Client: The target is the PTS system lactose/cellobiose-specific IIA component: MNDEQLQVVMGLIMNAGNAKSEAVAALAAAKENNFSEAEERMKAANEALVEAHNTQTGLLTAEASGNNSEVTLLMVHSQDHLMNAISYIGLTQELIDMCKRLTALEN

The starting antibody Fv, numbered sequentially along its heavy (HC) and light (LC) chains, is: VH: QITLKESGPTLVKPTQTLTLTCTVSGFSLTNSFMNWIRQPPGKALEWLGVISDEGLTAYNAAFMSRLTITKDNSKNQVVLTMNNMDPVDTATYYCARDEGGGGTIGLLYWGQGTLVTVSS VL: DIQMTQSPSSLSASVGDRVTITCKASQDIKKKLAWYQQKPGKAPKLLIYDASTRLTGVPDRFSGSGYGTDFTFTISSLQPEDIATYFCQQYKSVKYTFGQGTKLEIK

Here is the predicted structure of the unmutated complex.
Amino acid sequence: MNDEQLQVVMGLIMNAGNAKSEAVAALAAAKENNFSEAEERMKAANEALVEAHNTQTGLLTAEASGNNSEVTLLMVHSQDHLMNAISYIGLTQELIDMCKRLTALEN
Amino acid sequence: QITLKESGPTLVKPTQTLTLTCTVSGFSLTNSFMNWIRQPPGKALEWLGVISDEGLTAYNAAFMSRLTITKDNSKNQVVLTMNNMDPVDTATYYCARDEGGGGTIGLLYWGQGTLVTVSS
Amino acid sequence: DIQMTQSPSSLSASVGDRVTITCKASQDIKKKLAWYQQKPGKAPKLLIYDASTRLTGVPDRFSGSGYGTDFTFTISSLQPEDIATYFCQQYKSVKYTFGQGTKLEIK
């Protein structure tokens, strides 16, 4: 794997981690009834996923132009991070919605 | 509270290998990206490399032939090894922690830095 | 690699003056830009991230703006404690790069 591919792998891992980190913070805020902050954090989480997608789009454009990338275990592993972040964010939104329902019942 | 502290020799002879250790507390290296940055006296900061929470590394191309970053999660240590030191490598060396999964807000937590002088 | 060109390299101003420092990226980095303050003998201190977002506890006189390649850091009313070197950093790519710094002095 060349240096350019390593930077792509690290970039995907970083953006996926950022997305999860924002979702974790969003859920923490929702547990404290800070739903405005939770919404802002979820927006930031989705923006990080867009950055990861843009990285993938760059790889697809390179392959379409005949500049094929080597598929490695590290490249596959970076996709695991991205898929994990996508699933986590989806579940976190459902949990935030449940926090809103619980808060409504407690009042 | 989060702390980072660089330790190692302050004087190294040309051609020798520099080994610096960043000792951390208040967080886990299994959840953090850790960077090494240096600053020659009176000059700009130079990013040297990063090690991920999982141990994956990326390096500045100018240094990658002689630079290695490793870590020991159980000892809370990140280690910089730099071979074939030269007087132009005289600098203050910092370790710094990325926030979140890295690349989110820049580098919030820095060690105090250690000056390494390379001379005969 | 993404080059960060900062200007001016040094600046002398009076207490109460408005101070402006610029940073130009060699490529589009969107808003992934941070500003740091470094006092002599100390590690850098993060002030602003995402081009314009101040960290909690950073005084209102510090501000940042920009998107893409051209970025500005402003101190609206210079205080004596603001004597330091200021520099920008991009974190759009995995390979972080820094501006060369602006040394700020009080007349």
């Amino acid at each position: 794997m060349n240096d350019e591919q390593l930077q792509v792998v690290m970039g995907l891992i970083m953006n996926a981690g950022n997305a999860k980190s924002e979702a974790v913070a969003a859920l923490a805020a929702a547990k404290e009834n800070n739903f405005s902050e939770a919404e802002e954090r979820m927006k930031a989480a989705n923006e990080a996923l867009v950055e990861a997608h843009n990285t993938q789009t760059g790889l697809l454009t390179a392959e379409a132009s005949g500049n094929n990338s080597e598929v490695t275990l590290l490249m596959v592993h970076s996709q695991d991070h991205l898929m994990n972040a996508i699933s986590y964010i989806g579940l976190t939104q459902e949990l935030i919605d449940m926090c809103k329902r619980l808060t409504a019942l407690e009042n | 509270q989060i702390t980072l502290k660089e330790s190692g020799p302050t004087l190294v002879k040309p051609t020798q290998t520099l080994t610096l250790t960043c000792t951390v507390s208040g967080f886990s290296l299994t959840n953090s990206f850790m960077n090494w940055i240096r600053q020659p006296p009176g000059k700009a900061l130079e990013w040297l490399g990063v090690i991920s929470d999982e141990g994956l590394t990326a390096y500045n191309a100018a240094f990658m032939s002689r630079l290695t970053i490793t870590k020991d999660n159980s000892k809370n240590q990140v280690v910089l090894t730099m071979n074939n030191m030269d007087p132009v490598d005289t600098a203050t060396y910092y370790c710094a922690r990325d926030e979140g999964g890295g690349g989110t807000i820049g580098l919030l937590y820095w060690g105090q830095g250690t000056l390494v002088t390379v001379s005969s | 690699d993404i080059q960060m060109t900062q200007s001016p390299s040094s600046l002398s101003a009076s207490v109460g003056d408005r101070v402006t420092i610029t940073c130009k990226a060699s490529q589009d980095i969107k808003k992934k830009l941070a500003w740091y303050q470094q006092k002599p003998g100390k590690a850098p201190k993060l002030l602003i991230y995402d081009a314009s977002t101040r960290l909690t506890g950073v005084p209102d006189r510090f501000s940042g703006s920009g998107y893409g390649t051209d970025f500005t850091f402003t101190i609206s009313s210079l205080q004596p404690e603001d004597i330091a070197t200021y520099f920008c950093q991009q974190y759009k790519s995995v390979k972080y790069t820094f501006g060369q710094g602006t040394k700020l002095e009080i007349k």

Consultant: Every structure and outcome here is a computed prediction, plausible but untested by experiment.

Client: In the first round, is HC E54A harmful or helpful?

Consultant: Harmful, by prediction. HC E54, in CDR-H2, hydrogen-bonds to target H77 and H81 and rests against H77. Alanine's side chain cannot form those bonds, which probably explains why the variant has no reliable pose.

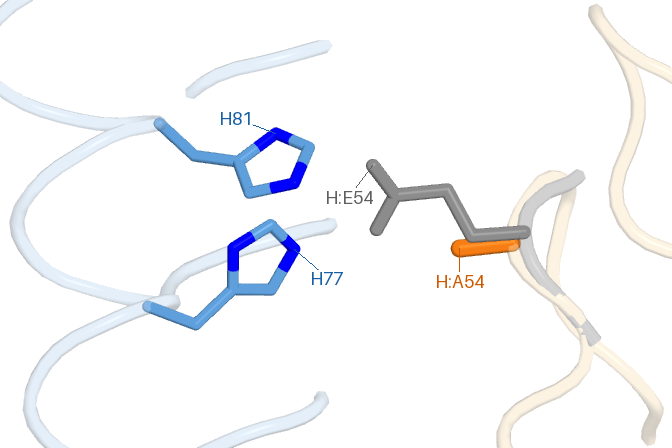
HC E54A overlaid on the parent pose near target H77 and H81, with the old side chain gray, the new one orange and target residues blue. Throughout, dashed lines are the polar contacts of just the one model drawn; the text goes by what most predictions agree on, which may be fewer bonds.

Client: Choose one label for HC G102E: beneficial, detrimental, or neutral.

Consultant: Detrimental, as modelled. This CDR-H3 glycine grazes target M14 and N18, and with glutamate the antibody cannot be placed confidently. The loop may need glycine's flexibility, or the acid may be repelled by nearby target E22.

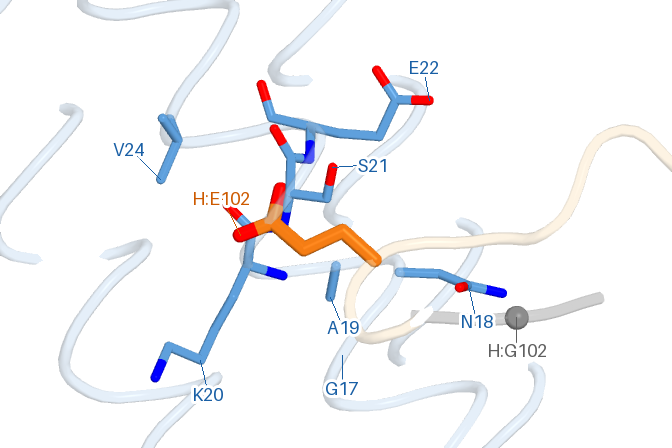
HC G102E overlaid on the parent pose near target G17, N18, S21 and E22.

Client: HC G101L would impair recognition of the target. True?

Consultant: Not true; predicted recognition stays steady. Like glycine, leucine at this CDR-H3 position only brushes target M14, so its extra hydrophobic surface seems to go unused. It is not carried forward.

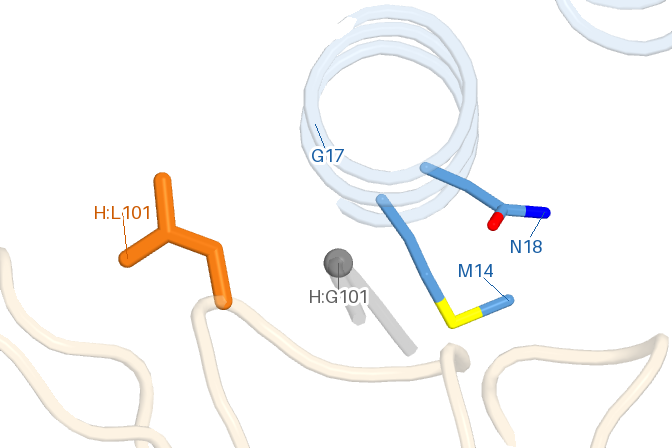
HC G101L beside target M14, G17 and N18.

Client: Does LC K95R harm or help?

Consultant: Neither, the predictions suggest. The CDR-L3 lysine skims target Q7, whereas arginine lies against it and forms a salt bridge with target D3. LC K30 also gains contact with target E51. These additions bring no clear advantage, for reasons the contacts don't reveal, and lysine stays.

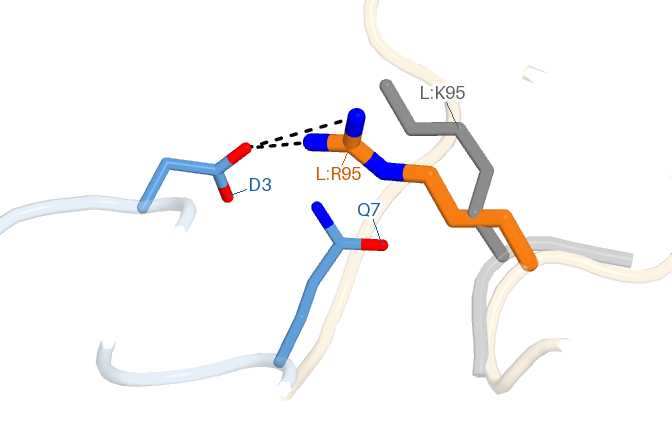
LC K95R with target D3 and Q7.

Client: Is HC L56Y best labelled beneficial, detrimental, or neutral?

Consultant: Detrimental, with a large predicted loss. HC L56, in CDR-H2, nestles against target M10 and L74, a good hydrophobic match. The tyrosine variant has no dependable pose, perhaps because its longer, rigid, polar-tipped side chain cannot fit that patch.

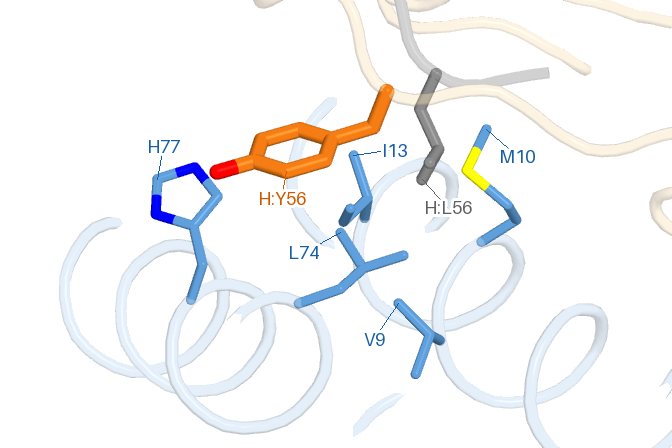
HC L56Y among target V9, M10, I13, L74 and H77.

Client: Suppose I say HC E99G would impair recognition. Is that true?

Consultant: True, recognition is expected to suffer. HC E99, in CDR-H3, has no consistent contact with the target, yet glycine leaves the pose uncertain. Direct contacts don't explain this; the glutamate may help shape the loop. The starting design remains the parent sequence.

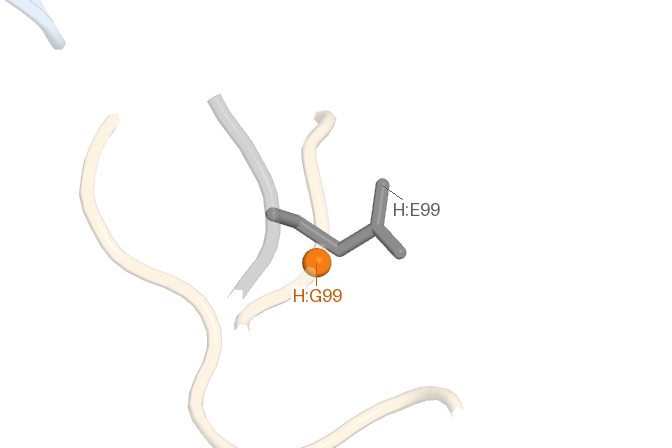
HC E99G overlaid on the parent pose, with no target residue close enough to draw.

Client: Is HC F33W harmful or helpful?

Consultant: Helpful, and by a wide predicted margin. Both aromatic rings at this CDR-H1 position sit against target M10 and M14, but the broader indole plausibly covers these flexible, hydrophobic side chains more fully. Nearby, HC A58 gains contact with target M10 as HC S52 loses it. This variant becomes the parent sequence.

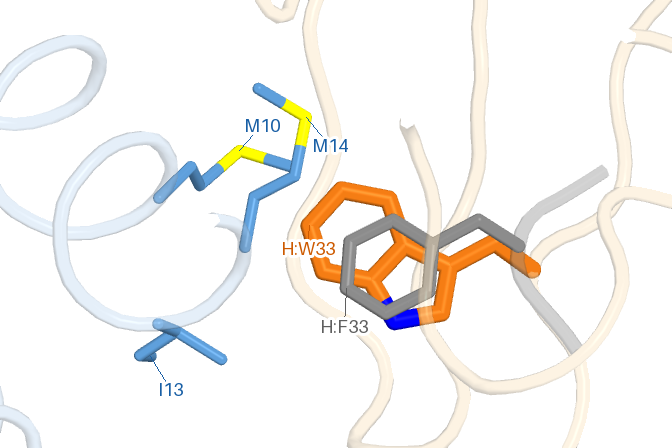
HC F33W with target M10, I13 and M14.

Client: Pick a label for HC T104L: beneficial, detrimental, or neutral.

Consultant: Neutral, as computed. In the parent sequence, this CDR-H3 threonine lightly touches target N18 and S21, while leucine leans on target N18 and E22. The HC G102 backbone gains a hydrogen bond to target N18, and a like-charge encounter between LC D50 and target E22 disappears. Though these changes look favorable, they yield no evident gain, and threonine stays.

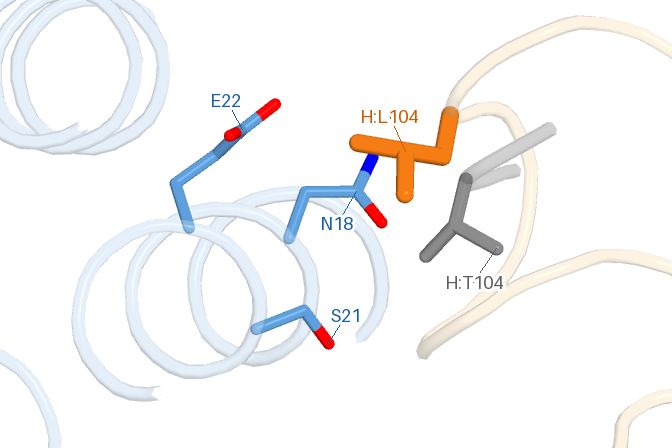
HC T104L beside target N18, S21 and E22.

Client: True or false: LC Y49F would impair recognition.

Consultant: False; modelled recognition is about the same. This framework tyrosine hardly reaches target R41, and phenylalanine makes no lasting contact. The hydroxyl appears to matter little, and the parent sequence is unchanged.

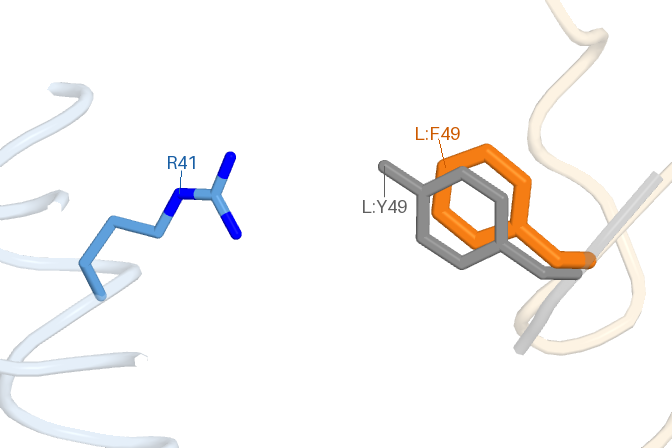
LC Y49F near target R41.

Client: Would HC T57P be harmful or helpful?

Consultant: Neither, by prediction. Threonine and proline both make only glancing contact with target L6 and M10. CDR-H2 seems to accept proline's constrained backbone here without profiting from it, so the substitution is left out.

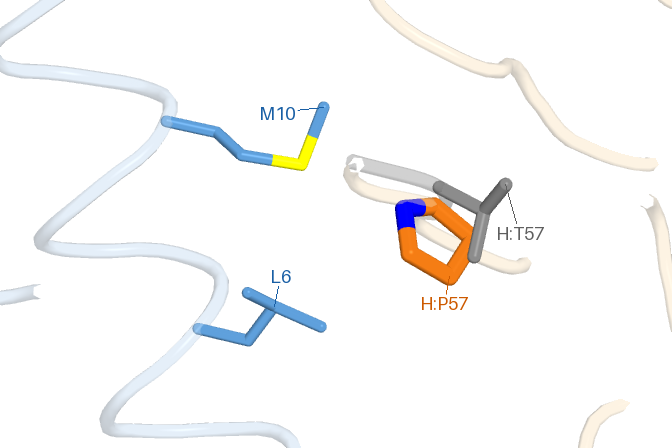
HC T57P near target L6 and M10.

Client: Which describes HC G101N: beneficial, detrimental, or neutral?

Consultant: Neutral, in the model. Glycine just grazes target M14, while asparagine settles against target G17. Together with the leucine round, this suggests room for a side chain but little reward for either one tried. Glycine is retained.

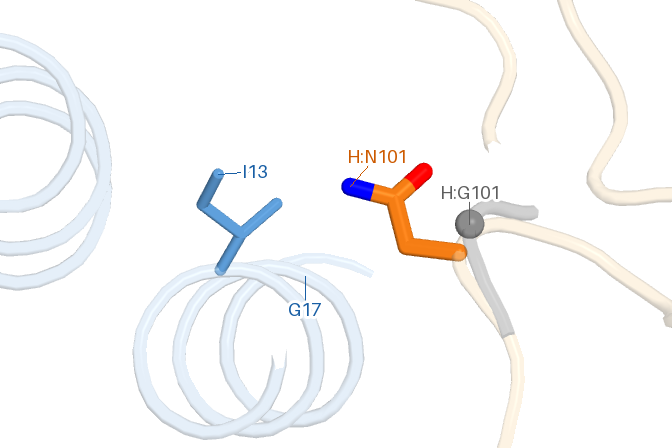
HC G101N with target I13 and G17.

Client: HC T104H would impair recognition of the target. Does that hold?

Consultant: No; recognition is predicted to stay level. Histidine replaces threonine's faint contacts with target N18 and S21 by pressing against N18 and hydrogen-bonding to target E22. As with leucine, closer contact brings no benefit, possibly because displacing water from this polar surface offsets it. Threonine again stays.

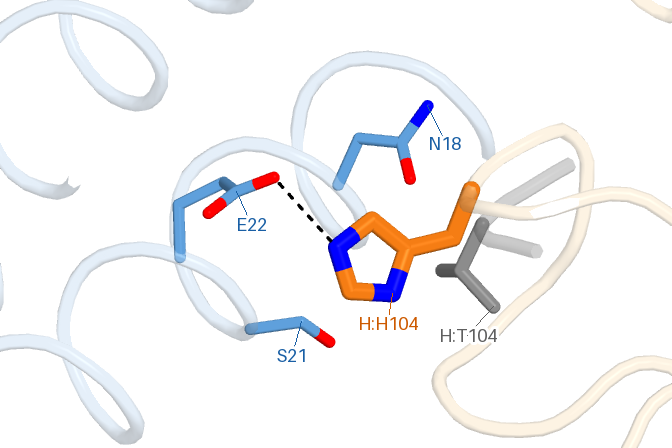
HC T104H beside target N18, S21 and E22.

Client: Is LC K92Y a harm or a help?

Consultant: Neither, as far as predictions go. The CDR-L3 lysine forms a salt bridge with target E51, whereas tyrosine hydrogen-bonds to that glutamate and lies against it. The trade looks roughly even, and it is not adopted.

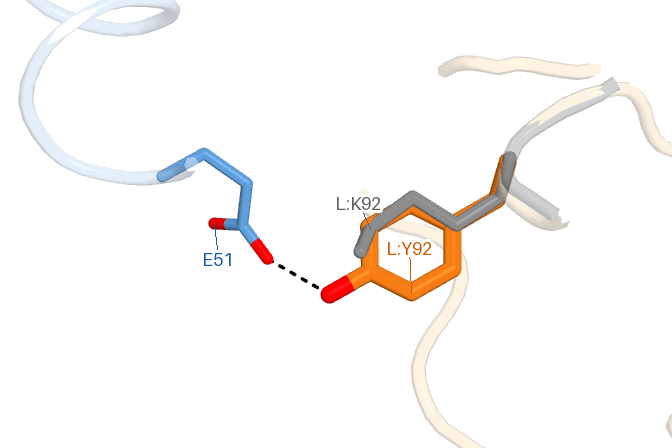
LC K92Y with target E51.

Client: Give HC G103R one label: beneficial, detrimental, or neutral.

Consultant: Beneficial, as modelled. Arginine keeps this CDR-H3 position's backbone hydrogen bond to target N18 and adds packing against target M14, plausibly through its long aliphatic stem. LC D50 also no longer sits close to the like-charged target E22, though the same change accompanies HC T104L without a gain. The new packing is therefore the likelier reason. This substitution joins the parent sequence.

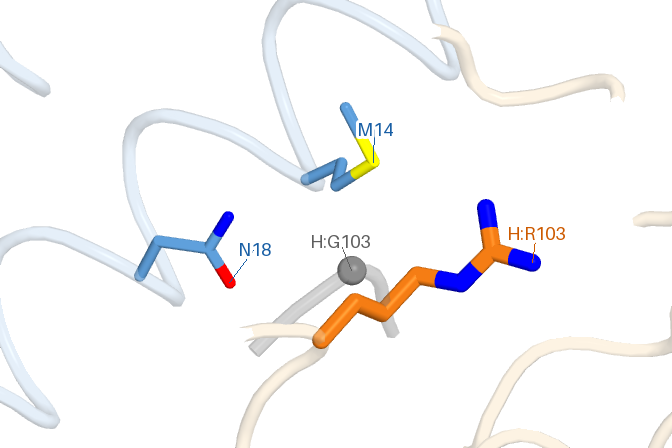
HC G103R with target M14 and N18.

Client: HC R103H would impair recognition. True?

Consultant: True, predicted recognition falls sharply. Histidine still meets target M14, but the backbone hydrogen bond to target N18, present with both glycine and arginine, is gone. Its short, stiff side chain may pull the backbone out of position. Arginine stays.

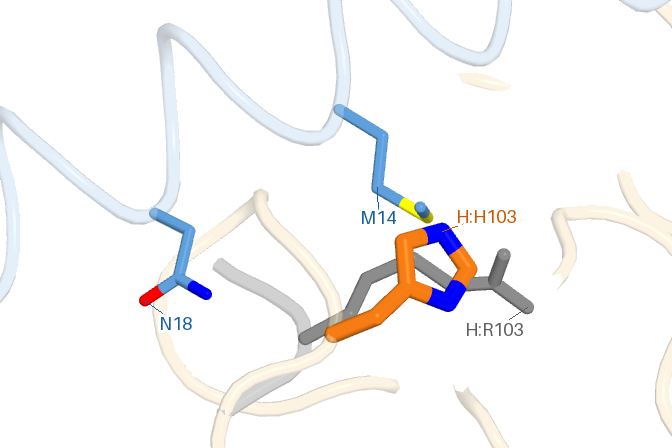
HC R103H with target M14 and N18.

Client: Which design ranks highest overall?

Consultant: The one carrying HC F33W/G103R, which is predicted to be far better than the start and has a confidently modelled interface: VH: QITLKESGPTLVKPTQTLTLTCTVSGFSLTNSWMNWIRQPPGKALEWLGVISDEGLTAYNAAFMSRLTITKDNSKNQVVLTMNNMDPVDTATYYCARDEGGGRTIGLLYWGQGTLVTVSS VL: DIQMTQSPSSLSASVGDRVTITCKASQDIKKKLAWYQQKPGKAPKLLIYDASTRLTGVPDRFSGSGYGTDFTFTISSLQPEDIATYFCQQYKSVKYTFGQGTKLEIK

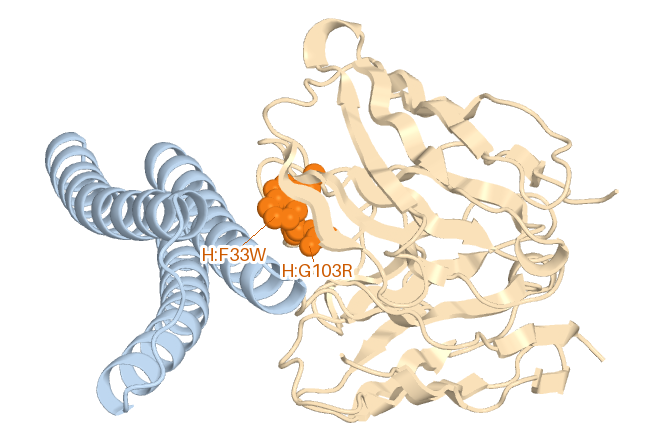
The whole final complex, with the target pale blue, the antibody pale orange and the HC F33W/G103R side chains as orange spheres.

Client: What does this target want from a binder?

Consultant: The predictions favor hydrophobic cover over target M10 and M14, which share a helix face. HC W33 and LC V94 touch both, with tryptophan much preferred to phenylalanine at HC 33, while aliphatic HC L56 spans target M10 and L74.

Around that core, they favor HC E54 as a hydrogen-bond partner for target H77 and H81, and a long, flexible arginine at HC 103 that reaches target M14 while its backbone bonds to target N18. LC K30 and K92 pair with target E51, and LC K95 with target D3, although tyrosine at LC 92 or arginine at LC 95 does about as well.

They disfavor alanine at HC 54, glycine at HC 99, glutamate at HC 102 and, most strongly, tyrosine at HC 56 and histidine at HC 103. The substitutions tried at HC 57, 101 and 104 and LC 49 are tolerated, but bring no predicted gain even when they add contacts.